The surface this nanobody covers on its target, a DUF1805 domain-containing protein from the PVC group, is a patchwork of helix, strand and loop, with acidic side chains set among hydrophobic ones.

Target sequence, possibly one domain of the full protein: MGFPETTRSDPSTPNATAMQGSRMNAPLPTTTHRDLTFDNGSAIGLAHRWQGGQYCSILTAYGIVGCGIYDIETPTEFGQAIAIARGTPSRPLCEPEDLFEARIVDLTPKAAEAGITIGMTGREAVERMLIAGRKSG

Starting nanobody (VHH): QVQLQESGGGLVQAGGSLRLSCAVSGITSNDYAVYWYRQAPGKQRELVAIITSKGVITYADSAKGRFTISRDNTKNTVYLQMDNLKPEDTAVYYCNAAYRFRRYWGQGTQVTVSS

Predicted starting complex, target first:
Amino acid sequence: MGFPETTRSDPSTPNATAMQGSRMNAPLPTTTHRDLTFDNGSAIGLAHRWQGGQYCSILTAYGIVGCGIYDIETPTEFGQAIAIARGTPSRPLCEPEDLFEARIVDLTPKAAEAGITIGMTGREAVERMLIAGRKSG
Amino acid sequence: QVQLQESGGGLVQAGGSLRLSCAVSGITSNDYAVYWYRQAPGKQRELVAIITSKGVITYADSAKGRFTISRDNTKNTVYLQMDNLKPEDTAVYYCNAAYRFRRYWGQGTQVTVSS
Repeated sequence: MGFPETTRSDPSTPNATAMQGSRMNAPLPTTTHRDLTFDNGSAIGLAHRWQGGQYCSILTAYGIVGCGIYDIETPTEFGQAIAIARGTPSRPLCEPEDLFEARIVDLTPKAAEAGITIGMTGREAVERMLIAGRKSG
Repeated sequence: QVQLQESGGGLVQAGGSLRLSCAVSGITSNDYAVYWYRQAPGKQRELVAIITSKGVITYADSAKGRFTISRDNTKNTVYLQMDNLKPEDTAVYYCNAAYRFRRYWGQGTQVTVSS
């Protein structure tokens, strides 16, 4: 997966651009998903990658445990359960499994009502959401 | 129409205590959550504590055992009692209310802990 490498101006056309056969099209952004199994149910792990960014999350029927790109302002506006985790320099958050041991640093009121706490691991936060989703459902 | 007003900040020596208040106006029910955040110069804002409308409380690790969040529904006020203060607690402290799918911010109150 790579970006086109362009290092130059053109030499031969009346408006500035010469076609170079060595330039590659930028790849499409990627998104992957996979089923994840927890003690209290199943969830979907997502990873998205694009030029200049990436994020991952674990989706349950009750709510989302997400990486630091997530925001709680809008999800709070819609009454959603979101818990935001932060990685460390040695464990950046790139794949959904990276959230398992990452720590929750912010959350919506609905996530707190499911028993999610600041400093909880992402794995435990997902378990709490799975339990809460069965009671809601 | 919803307004939050923090008070109780100031200068205190390390080991001392302060009680911050967050007076909430414009909400006629108790159906709101209150967060306390803090922001030190040059750092990102960090969550310190939350008390939900149902009374669920959680603290950041830096606050556990030293800070206590509480609410007085008769005065529509939420408190943050801060004990055994340390210089690293120096920050502007903000309250935030989450009510009916919106979040409202106070203007902040400065806490300065001298060594």

Numbering runs sequentially along each chain and follows no antibody scheme. All structures and changes in binding here come from computation, not experiment. Each trial makes one mutation in the parent, the best design so far.

## Trial 1: Y35E

Q: What happens when Y35E puts an acid in the binder's CDR1?

A: Predicted affinity is lower. Tyr35 rests against the target's Ile72 and Pro109 and hydrogen-bonds to the backbone of Leu107. With glutamate, the model cannot place the binder reliably. A charged side chain is probably a poor substitute for a ring on these nonpolar neighbours.

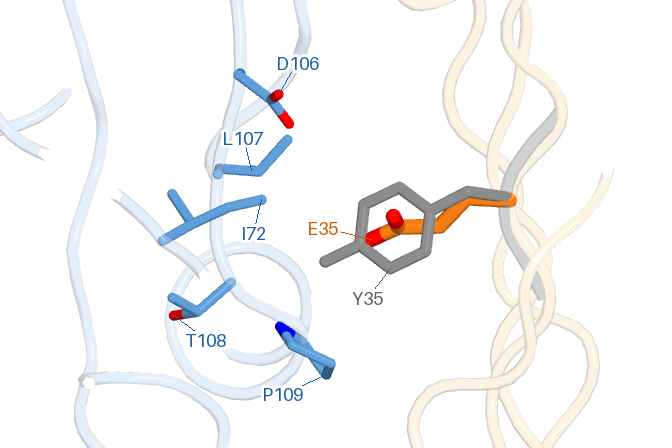
Y35E laid onto the parent's pose near Ile72, Leu107 and Pro109, with the old side chain gray, the new one orange and target residues blue. Only one of the repeated predictions is pictured each time, with dashes for its possible hydrogen bonds; the text follows the consensus of the predictions, so the two can differ.

## Trial 2: T52H

Q: How does T52H, a ring in place of a CDR2 threonine, fare?

A: It lowers predicted affinity. The binder's Thr52 touches and hydrogen-bonds to Glu113, on a target helix. Histidine can donate a hydrogen bond too, but perhaps not from the same spot, and no dependable binding pose emerges.

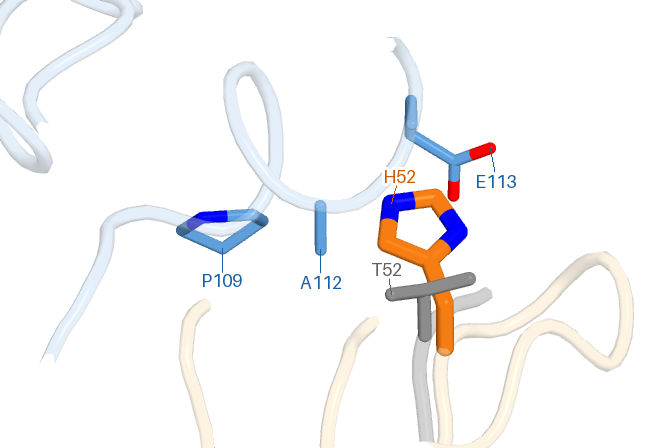
T52H overlaid on the parent's pose beside the target's Pro109, Ala112 and Glu113.

## Trial 3: T52R

Q: What about a positive charge there, with T52R?

A: Predicted affinity again falls below the parent's. Arginine could in principle pair with the target's Glu113, yet the modelled complex is uncertain. Its charge sits at the end of a long chain, which may be unable to reproduce threonine's close contact.

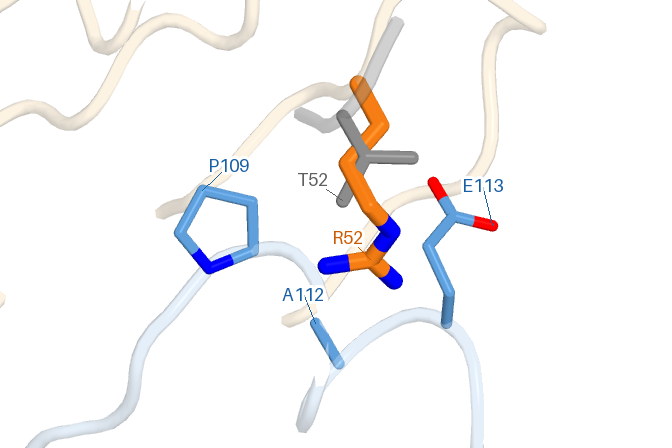
T52R superimposed on the parent's pose, with the target's Pro109, Ala112 and Glu113.

## Trial 4: Y35A

Q: What does trimming the CDR1 tyrosine with Y35A do?

A: The variant has lower predicted affinity and no trustworthy pose. Alanine lacks both the ring that meets the target's Pro109 and the hydroxyl that can reach Leu107. This suggests that glutamate's charge was not the only problem in trial 1.

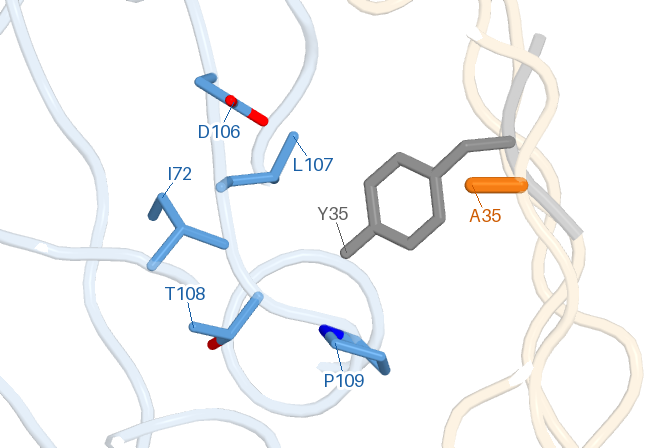
Y35A with the target's Ile72 and Asp106 through Pro109.

## Trial 5: Y35Q

Q: How does the neutral amide of Y35Q compare?

A: Predicted affinity comes out lower, and the binder's placement is unresolved. Glutamine can form hydrogen bonds but has neither tyrosine's reach nor its broad face. All three replacements point to the value of an aromatic ring and hydroxyl, without separating their contributions.

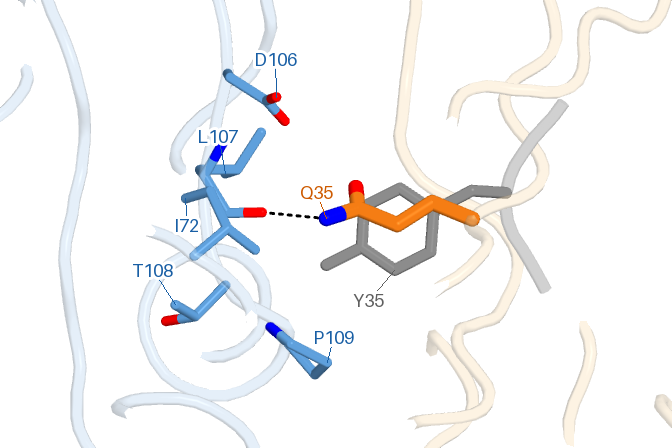
Y35Q near the target's Ile72, Leu107 and Pro109.

## Trial 6: R103W

Q: What follows when R103W trades a CDR3 charge for an aromatic ring?

A: Predicted affinity is about the same. The binder's Arg103 lies along the target's helical Ile72, Glu73 and Thr76, forming a salt bridge with Glu73. Tryptophan touches the same residues and hydrogen-bonds to the Glu73 backbone instead, while the binder's Ile50 gains contact with target Leu107. These gains may offset the lost salt bridge. The parent keeps arginine.

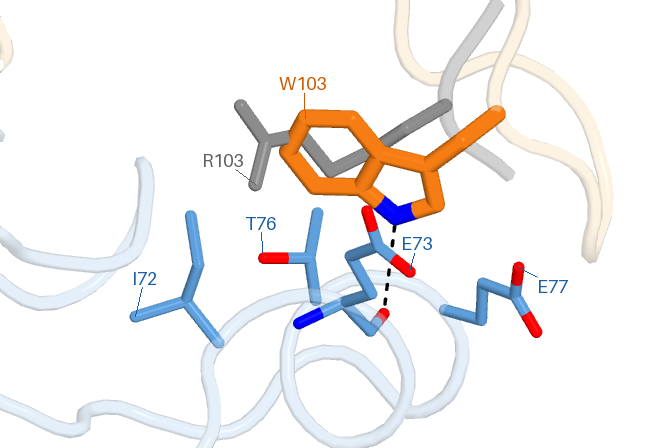
R103W beside the target's Ile72, Glu73, Thr76 and Glu77.

## Trial 7: A33D

Q: What is the effect of A33D in CDR1?

A: Predicted affinity drops. The binder's Ala33 sits against the target's Pro109, and the aspartate variant cannot be positioned with confidence. Pressing a carboxylate against a proline ring would likely cost it water without supplying a polar partner.

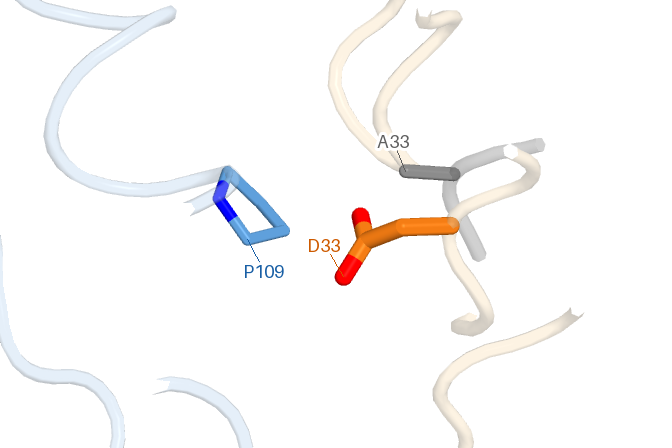
A33D next to the target's Pro109.

## Trial 8: I50Q

Q: How does I50Q, a polar swap in CDR2, turn out?

A: Lower predicted affinity is the result, with no reliable pose. The binder's Ile50 makes no consistent contact with the target, so direct contacts do not explain the loss.

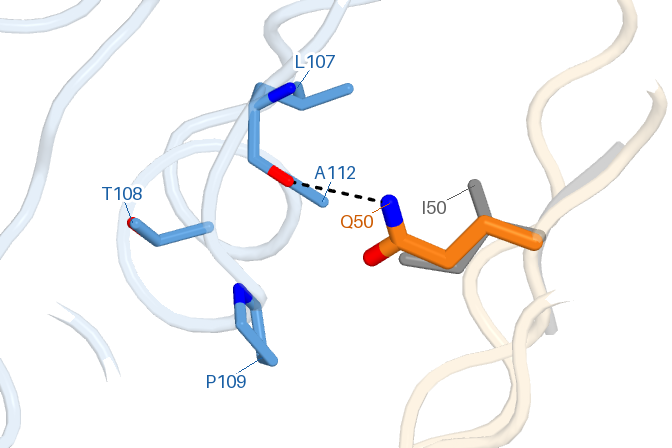
I50Q with the target's Leu107, Thr108, Pro109 and Ala112.

## Trial 9: T58M

Q: What does a longer, greasier side chain do in CDR2, with T58M?

A: It leaves predicted affinity essentially level. The binder's Thr58 lies against the target's loop residues Thr117 and Ile118 and hydrogen-bonds to the Ile118 backbone. Methionine keeps the packing and reaches Leu107, but that hydrogen bond goes, as does the one from binder Thr52 to target Glu113. The trade appears even, and the parent stands.

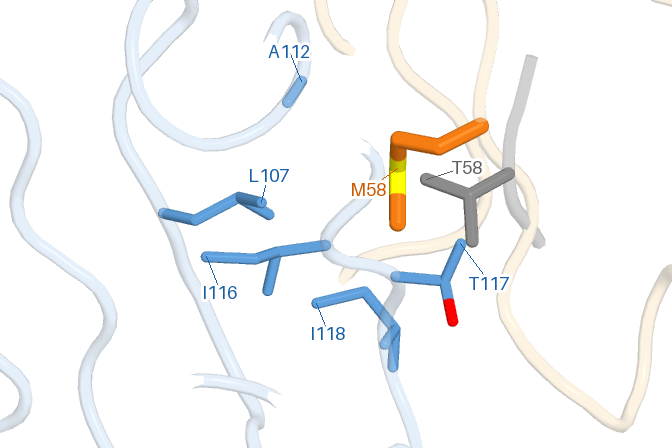
T58M among the target's Leu107, Ile116, Thr117 and Ile118.

## Trial 10: T52W

Q: What comes of placing the largest side chain in CDR2 with T52W?

A: Predicted affinity is lower than the parent's, and the model settles on no convincing arrangement. Like histidine and arginine, tryptophan probably cannot recreate the compact hydroxyl contact with the target's Glu113.

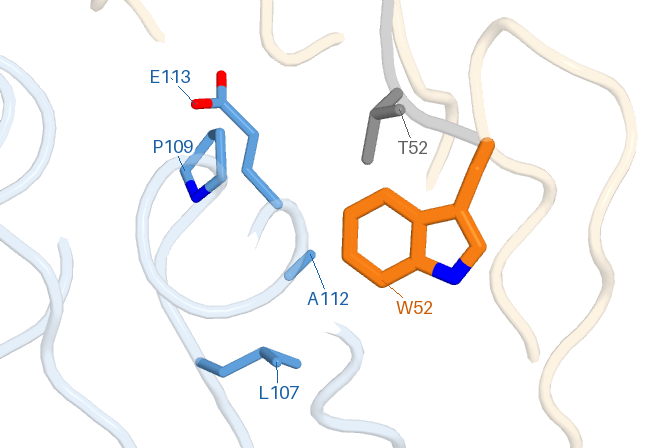
T52W near the target's Leu107, Pro109, Ala112 and Glu113.

## Trial 11: I50S

Q: And a small polar residue in CDR2, with I50S?

A: This gives lower predicted affinity and an uncertain complex. Again, there is no steady target contact to lose. Since serine and glutamine differ in size but share an outcome, isoleucine's hydrophobic bulk may support neighbouring binder side chains.

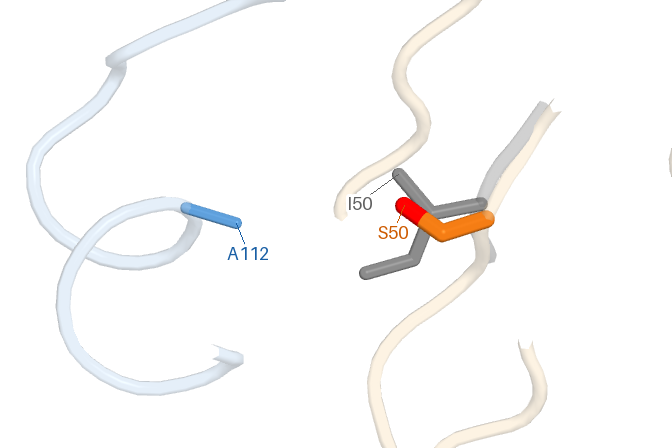
I50S with the target's Ala112.

## Trial 12: A98V

Q: What does A98V, which adds two methyl groups in CDR3, change?

A: Predicted affinity is higher. The binder's Ala98 only grazes the target's Thr76 and Pro109, whereas valine makes solid contact with both. It seems to fill a small gap between two helices with nonpolar surface. A98V joins the parent.

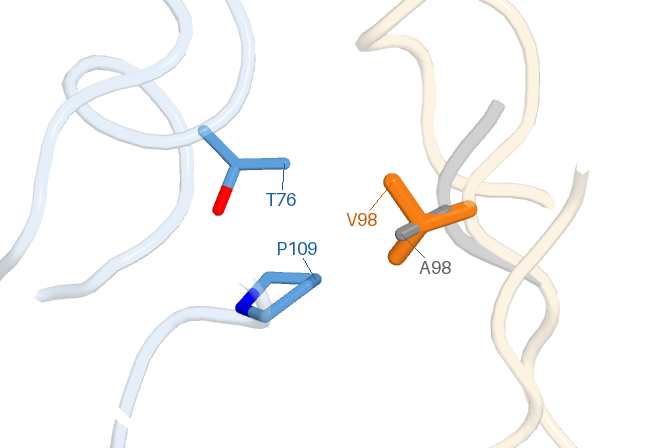
A98V beside the target's Thr76 and Pro109.

## Trial 13: F101R

Q: How does F101R, swapping a CDR3 ring for a charge, perform?

A: It raises predicted affinity. In the current parent, Phe101 touches the target's Glu77 and Gly79 at the end of a helix. Arginine touches the same pair, while the binder's Ala33 loses contact with target Pro109. The contacts alone do not explain the gain. Positive charge may suit this acidic stretch, though no new salt bridge appears. F101R is carried forward alongside A98V.

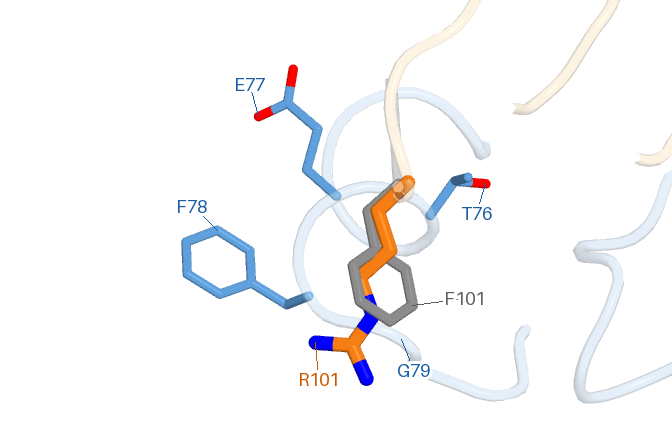
F101R with the target's Thr76, Glu77, Phe78 and Gly79.

## Trial 14: T52N

Q: How does T52N, a modest polar change in CDR2, compare?

A: Predicted affinity is lower. Asparagine gives up threonine's hold on the target's Glu113 and finds no lasting replacement. The binder's Lys54 also leaves Glu113, and its Tyr35 loses contact with Ile72 and Pro109. New contacts from binder Ile50 to Ile118 and from binder Arg103 to Thr76 apparently do not compensate. Even a small polar substitute falls short, which suggests threonine's particular geometry matters. Thr52 stays.

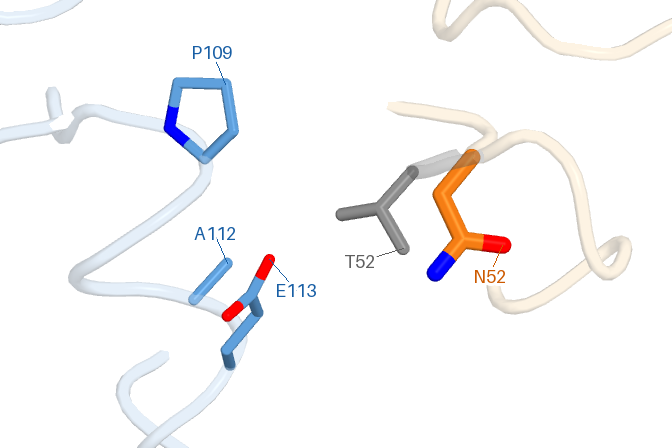
T52N beside the target's Pro109, Ala112 and Glu113.

## Trial 15: T58N

Q: What does the same swap do further along CDR2, with T58N?

A: Higher predicted affinity follows. Asparagine retains threonine's packing against the target's Thr117 and Ile118 and its hydrogen bond to the Ile118 backbone, and adds another to the Ile116 backbone. An amide can both donate and accept, which plausibly suits this exposed loop. The gain comes despite binder Tyr35 losing contact with target Ile72, and T58N is kept.

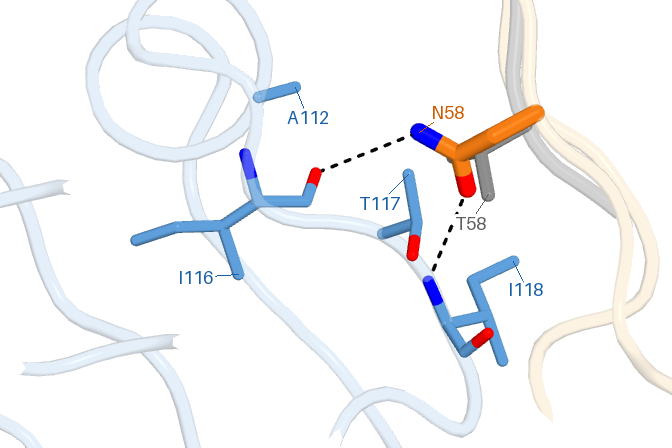
T58N against the target's Ala112, Ile116, Thr117 and Ile118.

## The best design

A98V+F101R+T58N is the best design overall. Its predicted affinity is far higher than that of the starting nanobody, though confidence in the modelled interface is only moderate.

Final sequence: QVQLQESGGGLVQAGGSLRLSCAVSGITSNDYAVYWYRQAPGKQRELVAIITSKGVINYADSAKGRFTISRDNTKNTVYLQMDNLKPEDTAVYYCNAVYRRRRYWGQGTQVTVSS

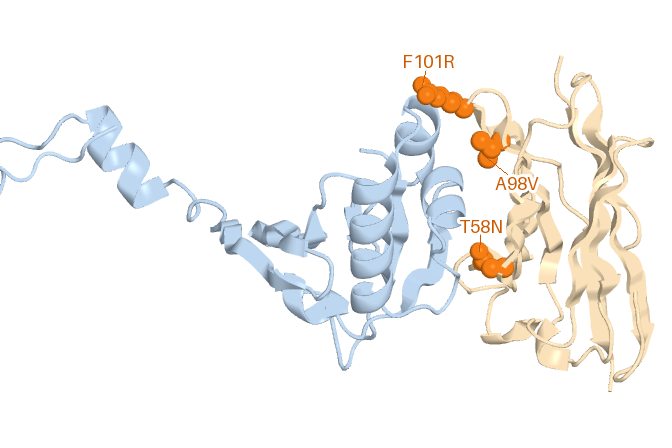
The whole final complex, with the target pale blue, the binder pale orange and the side chains that differ from the start as orange spheres.

## What this target wants

The predictions favor tyrosine at binder position 35, covering the target's Pro109 and bonding to the Leu107 backbone, and threonine at 52, bonding to Glu113. Every replacement tried at either position lowers predicted affinity.

They also favor a compact hydrophobic valine at 98 against Pro109, arginine at 101 along Glu77 to Gly79, and asparagine at 58 for the backbone of Ile116 and Ile118. Position 103 accepts either arginine or tryptophan beside Ile72 and Glu73.

Other contacts in the final model go untested by mutation. The framework's Tyr37 and Gln44 hydrogen-bond to the target's Asp106 and Arg86, respectively, and its Leu47 touches Asp106 and Ile118. In CDR2, Lys54 forms a salt bridge with Glu113, and Val56 rests against the same residue.

The predictions argue against an acid at binder position 33, against replacing Tyr35 or Thr52, and against making Ile50 polar, even though it has no steady contact with the target.